# Reading a minibinder's interface with a Rho termination factor-like domain protein

The starting design is a 77-residue minibinder that lays its third strand alongside a strand of its target, the Rho termination factor-like N-terminal domain-containing protein. Every structure and binding effect here comes from computation, with nothing measured.

Target sequence: MAYVTYKGTNASLTLHGTRFEPKVPVLIESESVLKKLRDRVDFEIREEKVIPLEDLTLVQLKDKAKASEIEGFSDMKKPELIKALRDKENAALGDDLGGKKEKDNANTDDPPTA

Starting design: SPLYRATYIETGRSVIVTRRQLDEVVRMYVKRRYGVSDDDLEIQVAPRKGGFQIFVVAYKEPNVRRPIMLVRRVPPQ

Modelled complex:
Amino acid sequence: MAYVTYKGTNASLTLHGTRFEPKVPVLIESESVLKKLRDRVDFEIREEKVIPLEDLTLVQLKDKAKASEIEGFSDMKKPELIKALRDKENAALGDDLGGKKEKDNANTDDPPTA
Amino acid sequence: SPLYRATYIETGRSVIVTRRQLDEVVRMYVKRRYGVSDDDLEIQVAPRKGGFQIFVVAYKEPNVRRPIMLVRRVPPQ
């Protein structure tokens, strides 16, 4: 998936079932749509990549643990941080309340004022 | 909120809409007129002095813009 920003001169543009406005990023999850948009010069695409926890540095893992409010993260080793972060993610999925759902429909209402 | 008079180029008929309603009216007209899903045409809302001009572009003819509506702001009364 990726954030796609329309950069052309139209006030809005609708294609592939999605409405775009200049300078307003839209999250596109469909790779078939993204493939079509990559061929156009009037769109900018910012890929969203998920890095496995095993590939993060100790510093990066501690930063994630701090953001996730994990107690004692500063004293943890890398394997302990990975386990704690996975346990927190699994609890959030089990509760269905702690997952971060991004609101992707910011462009469904009136356009920004000029 | 501002109102717009959207005039269909093919028929000369008009509707009065808000900016948000304009997007929905255009999508419905394109679907009805061209018998296609939203995925078959690109709809462009181009700025013009005092309003917009609405175009469609078929994916098979990407260099041909067909005007379908002229849109002008309705003065407040």

The binder's Ile43 makes a backbone hydrogen bond with target Thr14, and its Val45 does the same with target Ala11 and Ser12. Two salt bridges flank this pairing: binder Glu42 with target Arg40, and binder Asp23, on the first helix, with target Arg19. The binder has an Arg19 of its own, which hydrogen bonds to target Ser12.

Each design makes one replacement in the current lead, the best design so far.

## The binder's sheet and a neighboring loop

True or false: Ala58→Phe changes binding very little compared with the starting design? True, by prediction. Position 58 lies on the binder's fourth strand, where neither side chain keeps a lasting contact with the target. Binder Asp38 and Asp39 pick up contacts with target His16, but to no evident benefit, so the starting design remains the current lead.

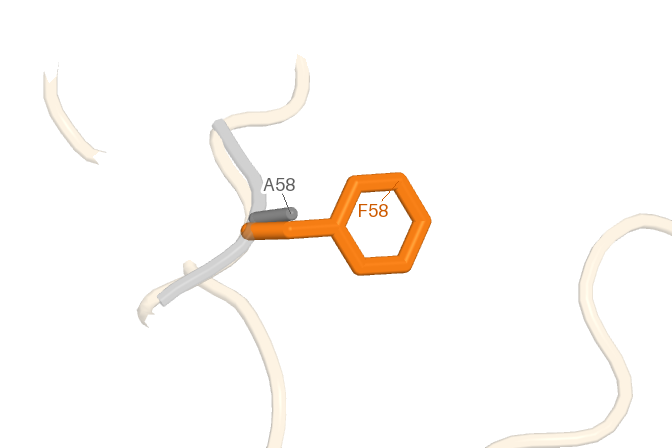
Ala58→Phe, with no target residue near enough to draw; close-ups show the old side chain in gray, the new one in orange and target residues in blue. Here and below, any dashes link polar atoms that lie close in one sampled model; the description keeps to bonds found in a majority of the models.

Would binding suffer with Val45→His? Yes, it is predicted to suffer. Valine pairs its backbone with target Ala11 and Ser12, while the histidine design cannot be placed reliably on the target. Histidine has the same backbone atoms to offer, so the difference may lie in valine's compact shape and strong preference for strands.

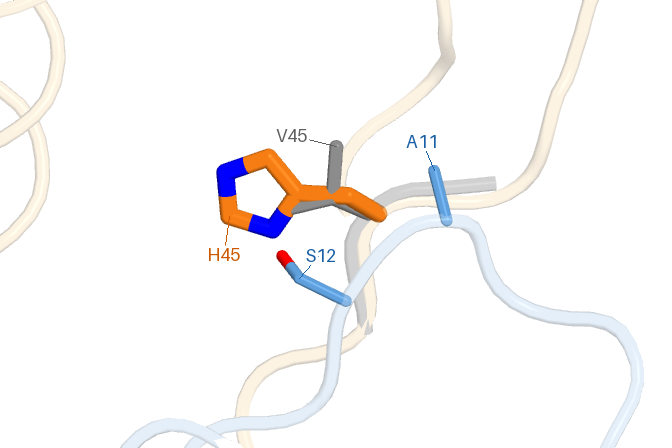
Val45→His beside target Ala11 and Ser12.

Gain, loss or no change from Pro47→Leu? A large predicted loss. Proline, further along the binder's third strand, rests against target Asn10; with leucine, no clear binding arrangement emerges. Proline's ring restricts the backbone, and a longer, more flexible residue probably cannot preserve that local shape.

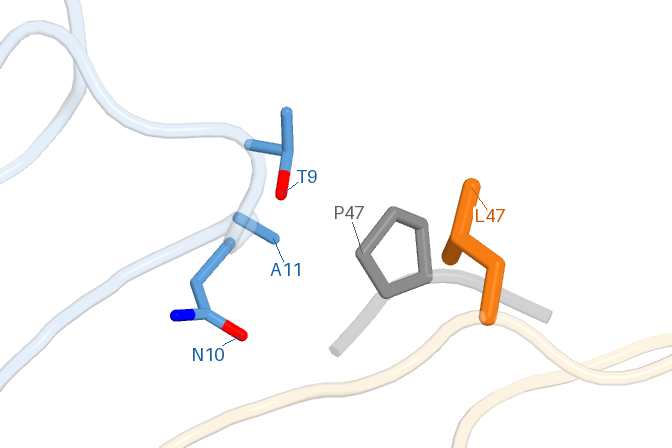
Pro47→Leu, overlaid on the earlier design's pose, with target Thr9, Asn10 and Ala11.

Would you expect Asp38→Thr to loosen the binder's hold? No, the modelled hold is about the same. Aspartate in this binder loop leans on target Gly17, whereas threonine has no consistent partner. Neither that contact nor the negative charge seems to matter much here, and the current lead keeps Asp38.

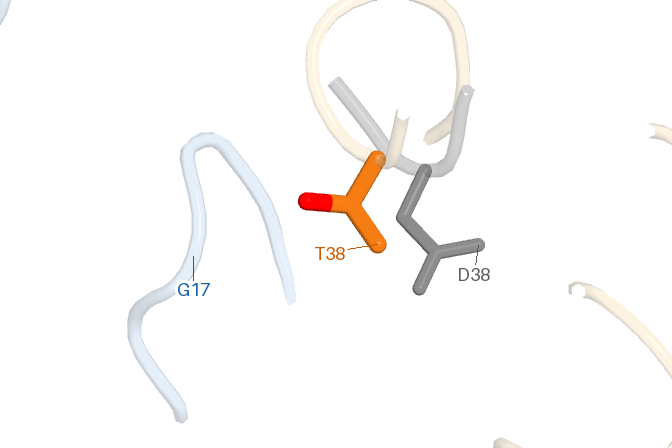
Asp38→Thr near target Gly17.

Is Gln44→Ile a good idea or a bad one for binding? Neither, really: predicted binding holds steady. Both side chains lie against target Asn10 and Leu13. Nearby, binder Ile43 gains contact with target Thr14 while binder Glu42 loses touch with target Leu13, perhaps an even trade. The replacement is not carried forward.

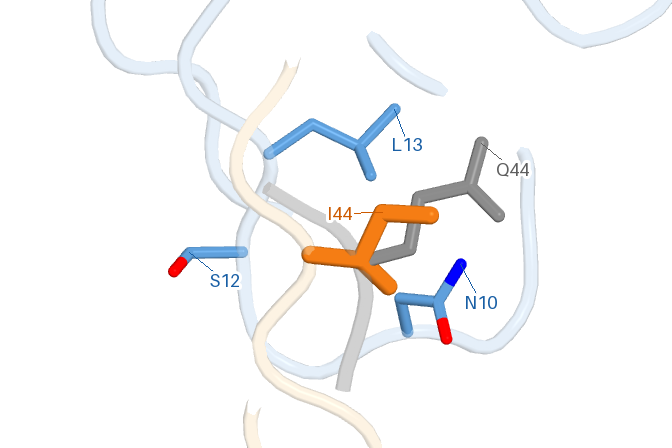
Gln44→Ile with target Asn10, Ser12 and Leu13.

Which binds more strongly, Gln44→Met or the current lead? The current lead, according to the prediction. Methionine meets target Asn10 and Leu13 just as glutamine does, so the contacts don't explain the drop. Lost polarity alone is an unlikely cause, since nonpolar isoleucine is tolerated.

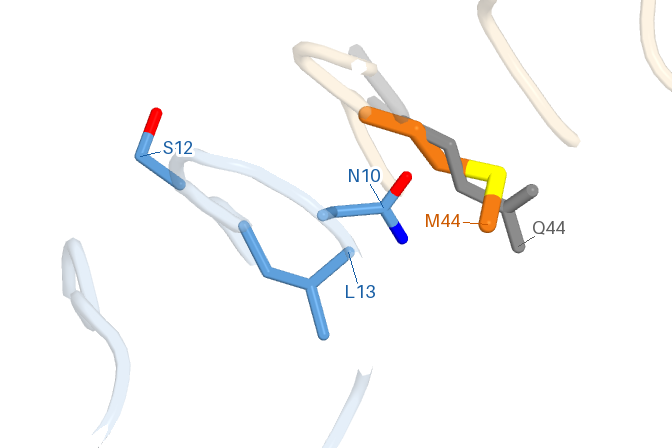
Gln44→Met with target Asn10, Ser12 and Leu13.

True or false: Ile43→His makes little difference to binding? False; predicted binding deteriorates sharply. Isoleucine holds the middle of the pairing through its backbone bond to target Thr14, and with histidine the binder's placement becomes uncertain. A rigid ring may be hard to accommodate while keeping the two strands aligned.

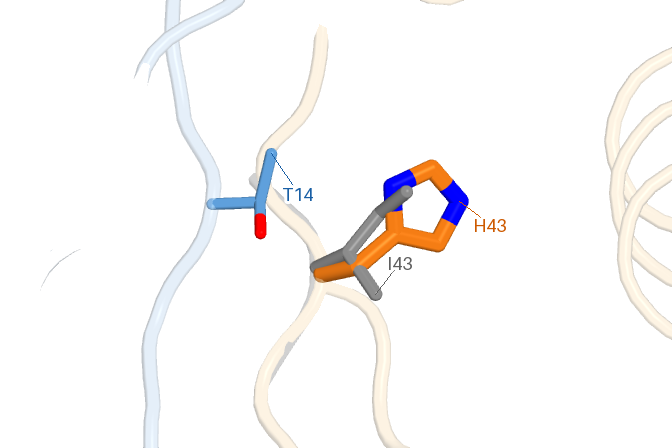
Ile43→His beside target Thr14.

If we make Glu42→His, does binding suffer? Yes, the computed binding suffers badly. Glutamate, on the same binder strand, lies against target Leu13 and Leu15 and forms the salt bridge with target Arg40. The histidine design finds no dependable fit, plausibly because a mostly neutral ring cannot replace that charge pairing. The starting design is still the current lead.

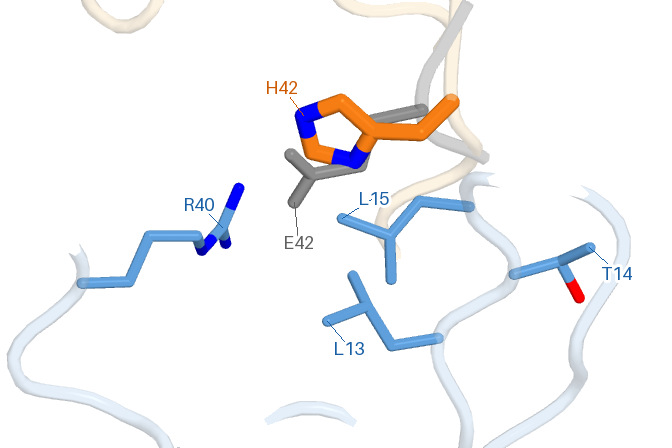
Glu42→His, overlaid on the earlier design's pose, with target Leu13, Thr14, Leu15 and Arg40.

## The first helix and the surface around target Thr14

Does Arg27→Val bring a gain, a loss or no change? A predicted gain. Arginine on the binder's first helix has no stable target contact, while valine just grazes target Thr14. The binder shifts, and its Tyr59 stops resting on target His16. With so light a new contact, the benefit may come as much from removing a long, charged side chain as from adding valine. This design becomes the current lead.

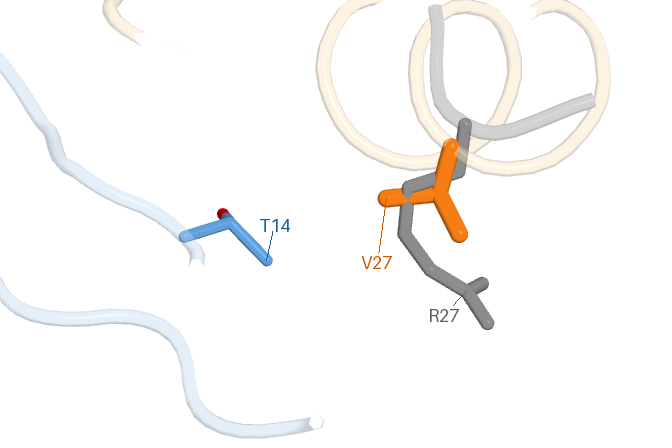
Arg27→Val near target Thr14.

Should Leu41→Met loosen the binder's grip? No, the predicted grip is essentially unchanged. At this third-strand position, both leucine and methionine only brush target Thr14 and Leu15. The binder sits somewhat differently, but the two similarly sized nonpolar side chains appear to do the same job. The current lead keeps leucine.

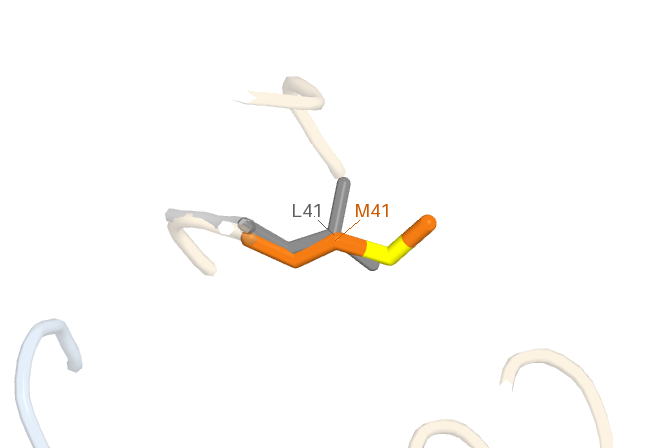
Leu41→Met, with no target residue close enough to draw.

What about Asp23→Tyr, good idea or bad? Bad, in that predicted binding drops. Tyrosine still lies against target Arg19 but cannot form aspartate's salt bridge. As the binder moves, its Arg19, Val45 and Tyr59 gain contacts with target Pro112, Ala114 and His16 respectively, and its Gln44 loses contact with target Asn10. The additions apparently fail to make up for the losses, and Asp23 stays.

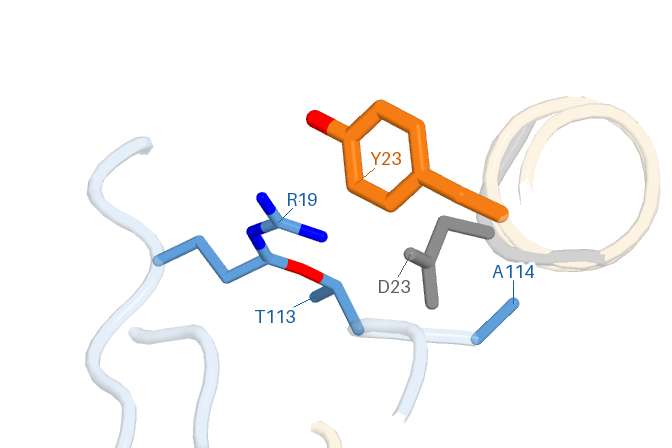
Asp23→Tyr with target Arg19, Thr113 and Ala114, the old binder overlaid on the new pose.

How does Val26→Gly rank against the current lead? The new design is predicted to bind more strongly. Neither residue at this helix position keeps contact with the target, but the binder resettles: its Asp23 gains a hydrogen bond to target Ser12, and its Val27 now sits against target Thr14. Glycine usually destabilizes a helix, so the likely compensation is that less bulk lets the neighbors fit better. The current lead now carries Gly26 and Val27.

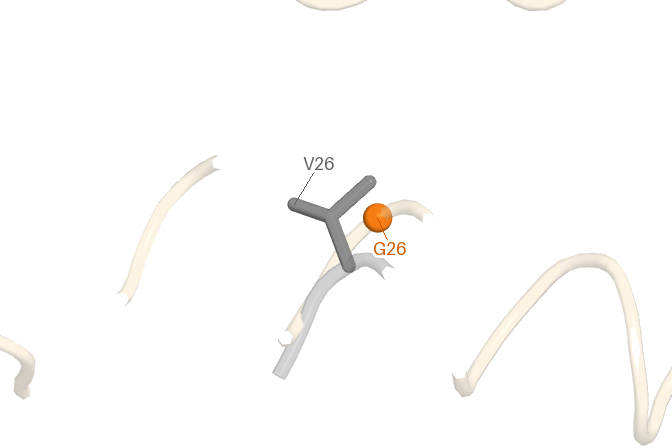
Val26→Gly, the old binder overlaid on the new pose, with no target residue near enough to draw.

## Around target Ser12 and Arg19

True or false: Val45→Lys leaves binding much as it is? False; modelled binding falls steeply. Valine's backbone pairing with target Ala11 and Ser12 gives way to a complex with no well-defined arrangement. Lysine is long and less inclined to form strands, and its positive charge may also sit poorly near target Arg19.

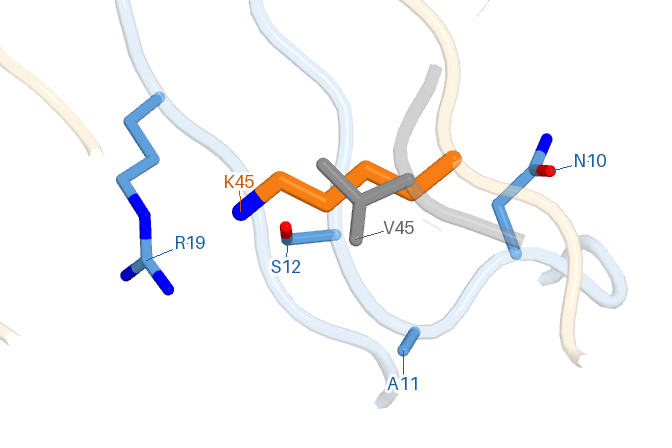
Val45→Lys, overlaid on the earlier design's pose, with target Asn10, Ala11, Ser12 and Arg19.

Would Asp23→Leu hurt binding? Yes, and severely in the prediction. In the current lead, this aspartate hydrogen bonds to target Ser12 and Thr14 as well as forming its salt bridge with target Arg19. Leucine has a similar branched outline but can make none of those bonds, which probably explains why the design has no convincing position on the target.

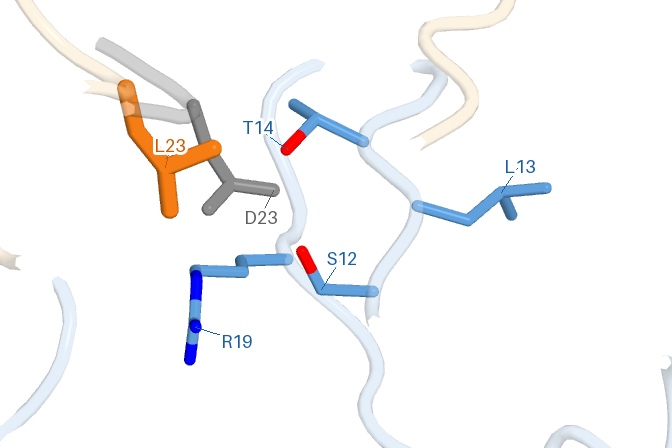
Asp23→Leu, overlaid on the earlier design's pose, with target Ser12, Leu13, Thr14 and Arg19.

Is Val45→Glu a gain, a loss or neither? A large computed loss. Where valine pairs with target Ala11 and Ser12, glutamate leaves the docking unresolved, even though its charge complements nearby target Arg19. Since histidine, lysine and glutamate all fare worse, this position seems to need something compact and nonpolar. Val45 stays.

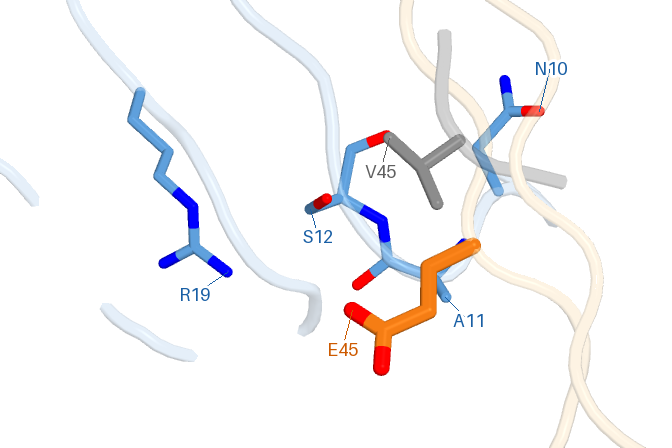
Val45→Glu, overlaid on the earlier design's pose, with target Asn10, Ala11, Ser12 and Arg19.

## Along target Thr14 and its neighbors

Would you expect Ile43→Gln to weaken the hold? No, the predicted hold stays about level. The binder shifts, but glutamine keeps isoleucine's backbone bond to target Thr14. A flexible side chain may fit where histidine's ring does not, although those two replacements are made in different leads. The current lead retains isoleucine.

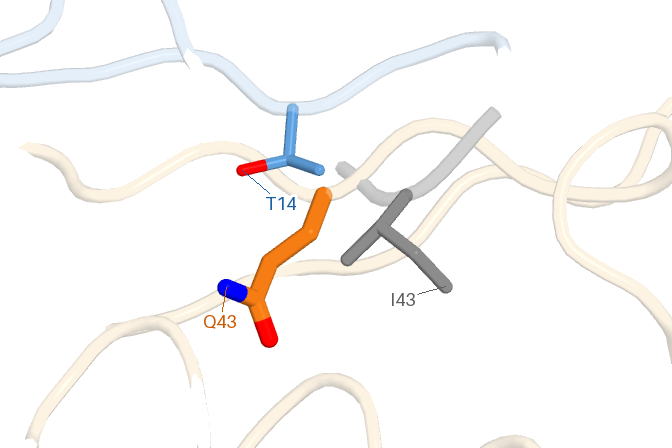
Ile43→Gln beside target Thr14.

With the binder's Gly26 in place, is Leu41→Met a good idea or a bad one? A good one: predicted affinity rises. Leucine lightly touches target Thr14, Leu15 and His16, and methionine skims only Leu15, so the contacts offer no explanation. The same replacement is neutral alongside Val26, suggesting that flexible methionine suits the way the binder sits with Gly26. Met41 joins the current lead.

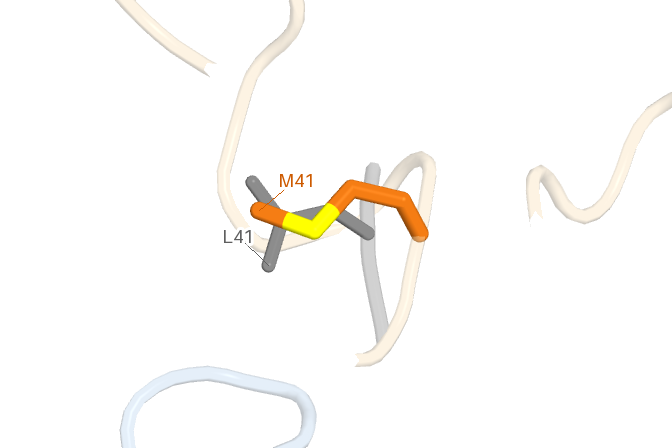
Leu41→Met, with no target residue within drawing range.

Which binds more strongly, this current lead or the same design with Asp23→Leu? The current lead, by a wide predicted margin. Here leucine does settle against target Leu13, Thr14 and Arg19, but aspartate's hydrogen bonds and salt bridge are gone. Binder Arg19 also loses its bond to target Ser12, and binder Val27 leaves target Thr14. The two Arg19 side chains move apart and binder Tyr59 regains target Leu15 and His16, yet neither change appears to offset the missing polar bonds.

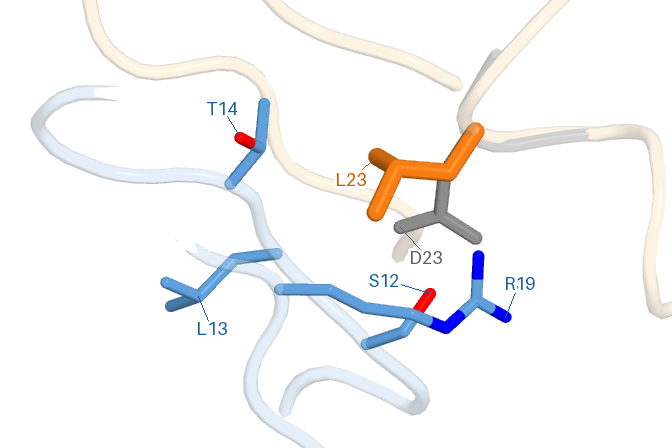
Asp23→Leu with target Ser12, Leu13, Thr14 and Arg19, the old binder overlaid on the new pose.

## The whole interface

The best design overall carries Val26→Gly, Arg27→Val and Leu41→Met, and is predicted to bind far better than the starting design, with a confidently modelled interface.

Final design: SPLYRATYIETGRSVIVTRRQLDEVGVMYVKRRYGVSDDDMEIQVAPRKGGFQIFVVAYKEPNVRRPIMLVRRVPPQ

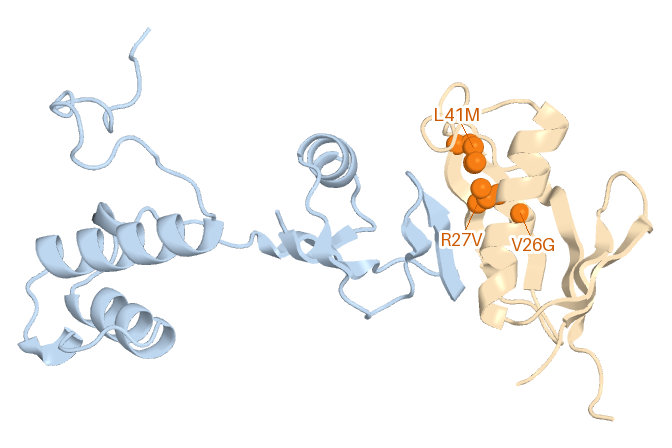
The final complex, with the target in pale blue, the binder in pale orange and side chains that differ from the start as orange spheres.

The predictions favor a binder strand whose backbone pairs with target Ala11, Ser12 and Thr14. Along it they prefer compact, nonpolar valine at 45, proline at 47 against target Asn10, and negatively charged glutamate at 42 facing target Arg40. Binder position 43 accepts isoleucine or glutamine, as does 44, while methionine at 41 helps in the design that has Gly26.

On the binder's helix, they favor aspartate at 23, whose short acidic side chain links target Ser12, Thr14 and Arg19. Less bulk nearby also helps, with glycine at 26 and valine at 27 resting on target Thr14.

They argue against histidine at binder positions 42, 43 or 45, either charge at 45, methionine at 44, leucine at 47, and trading the charge at 23 for a nonpolar or aromatic surface. As modelled, this target wants intact strand pairing, acidic partners for its Arg19 and Arg40, and a helix with room to settle against it.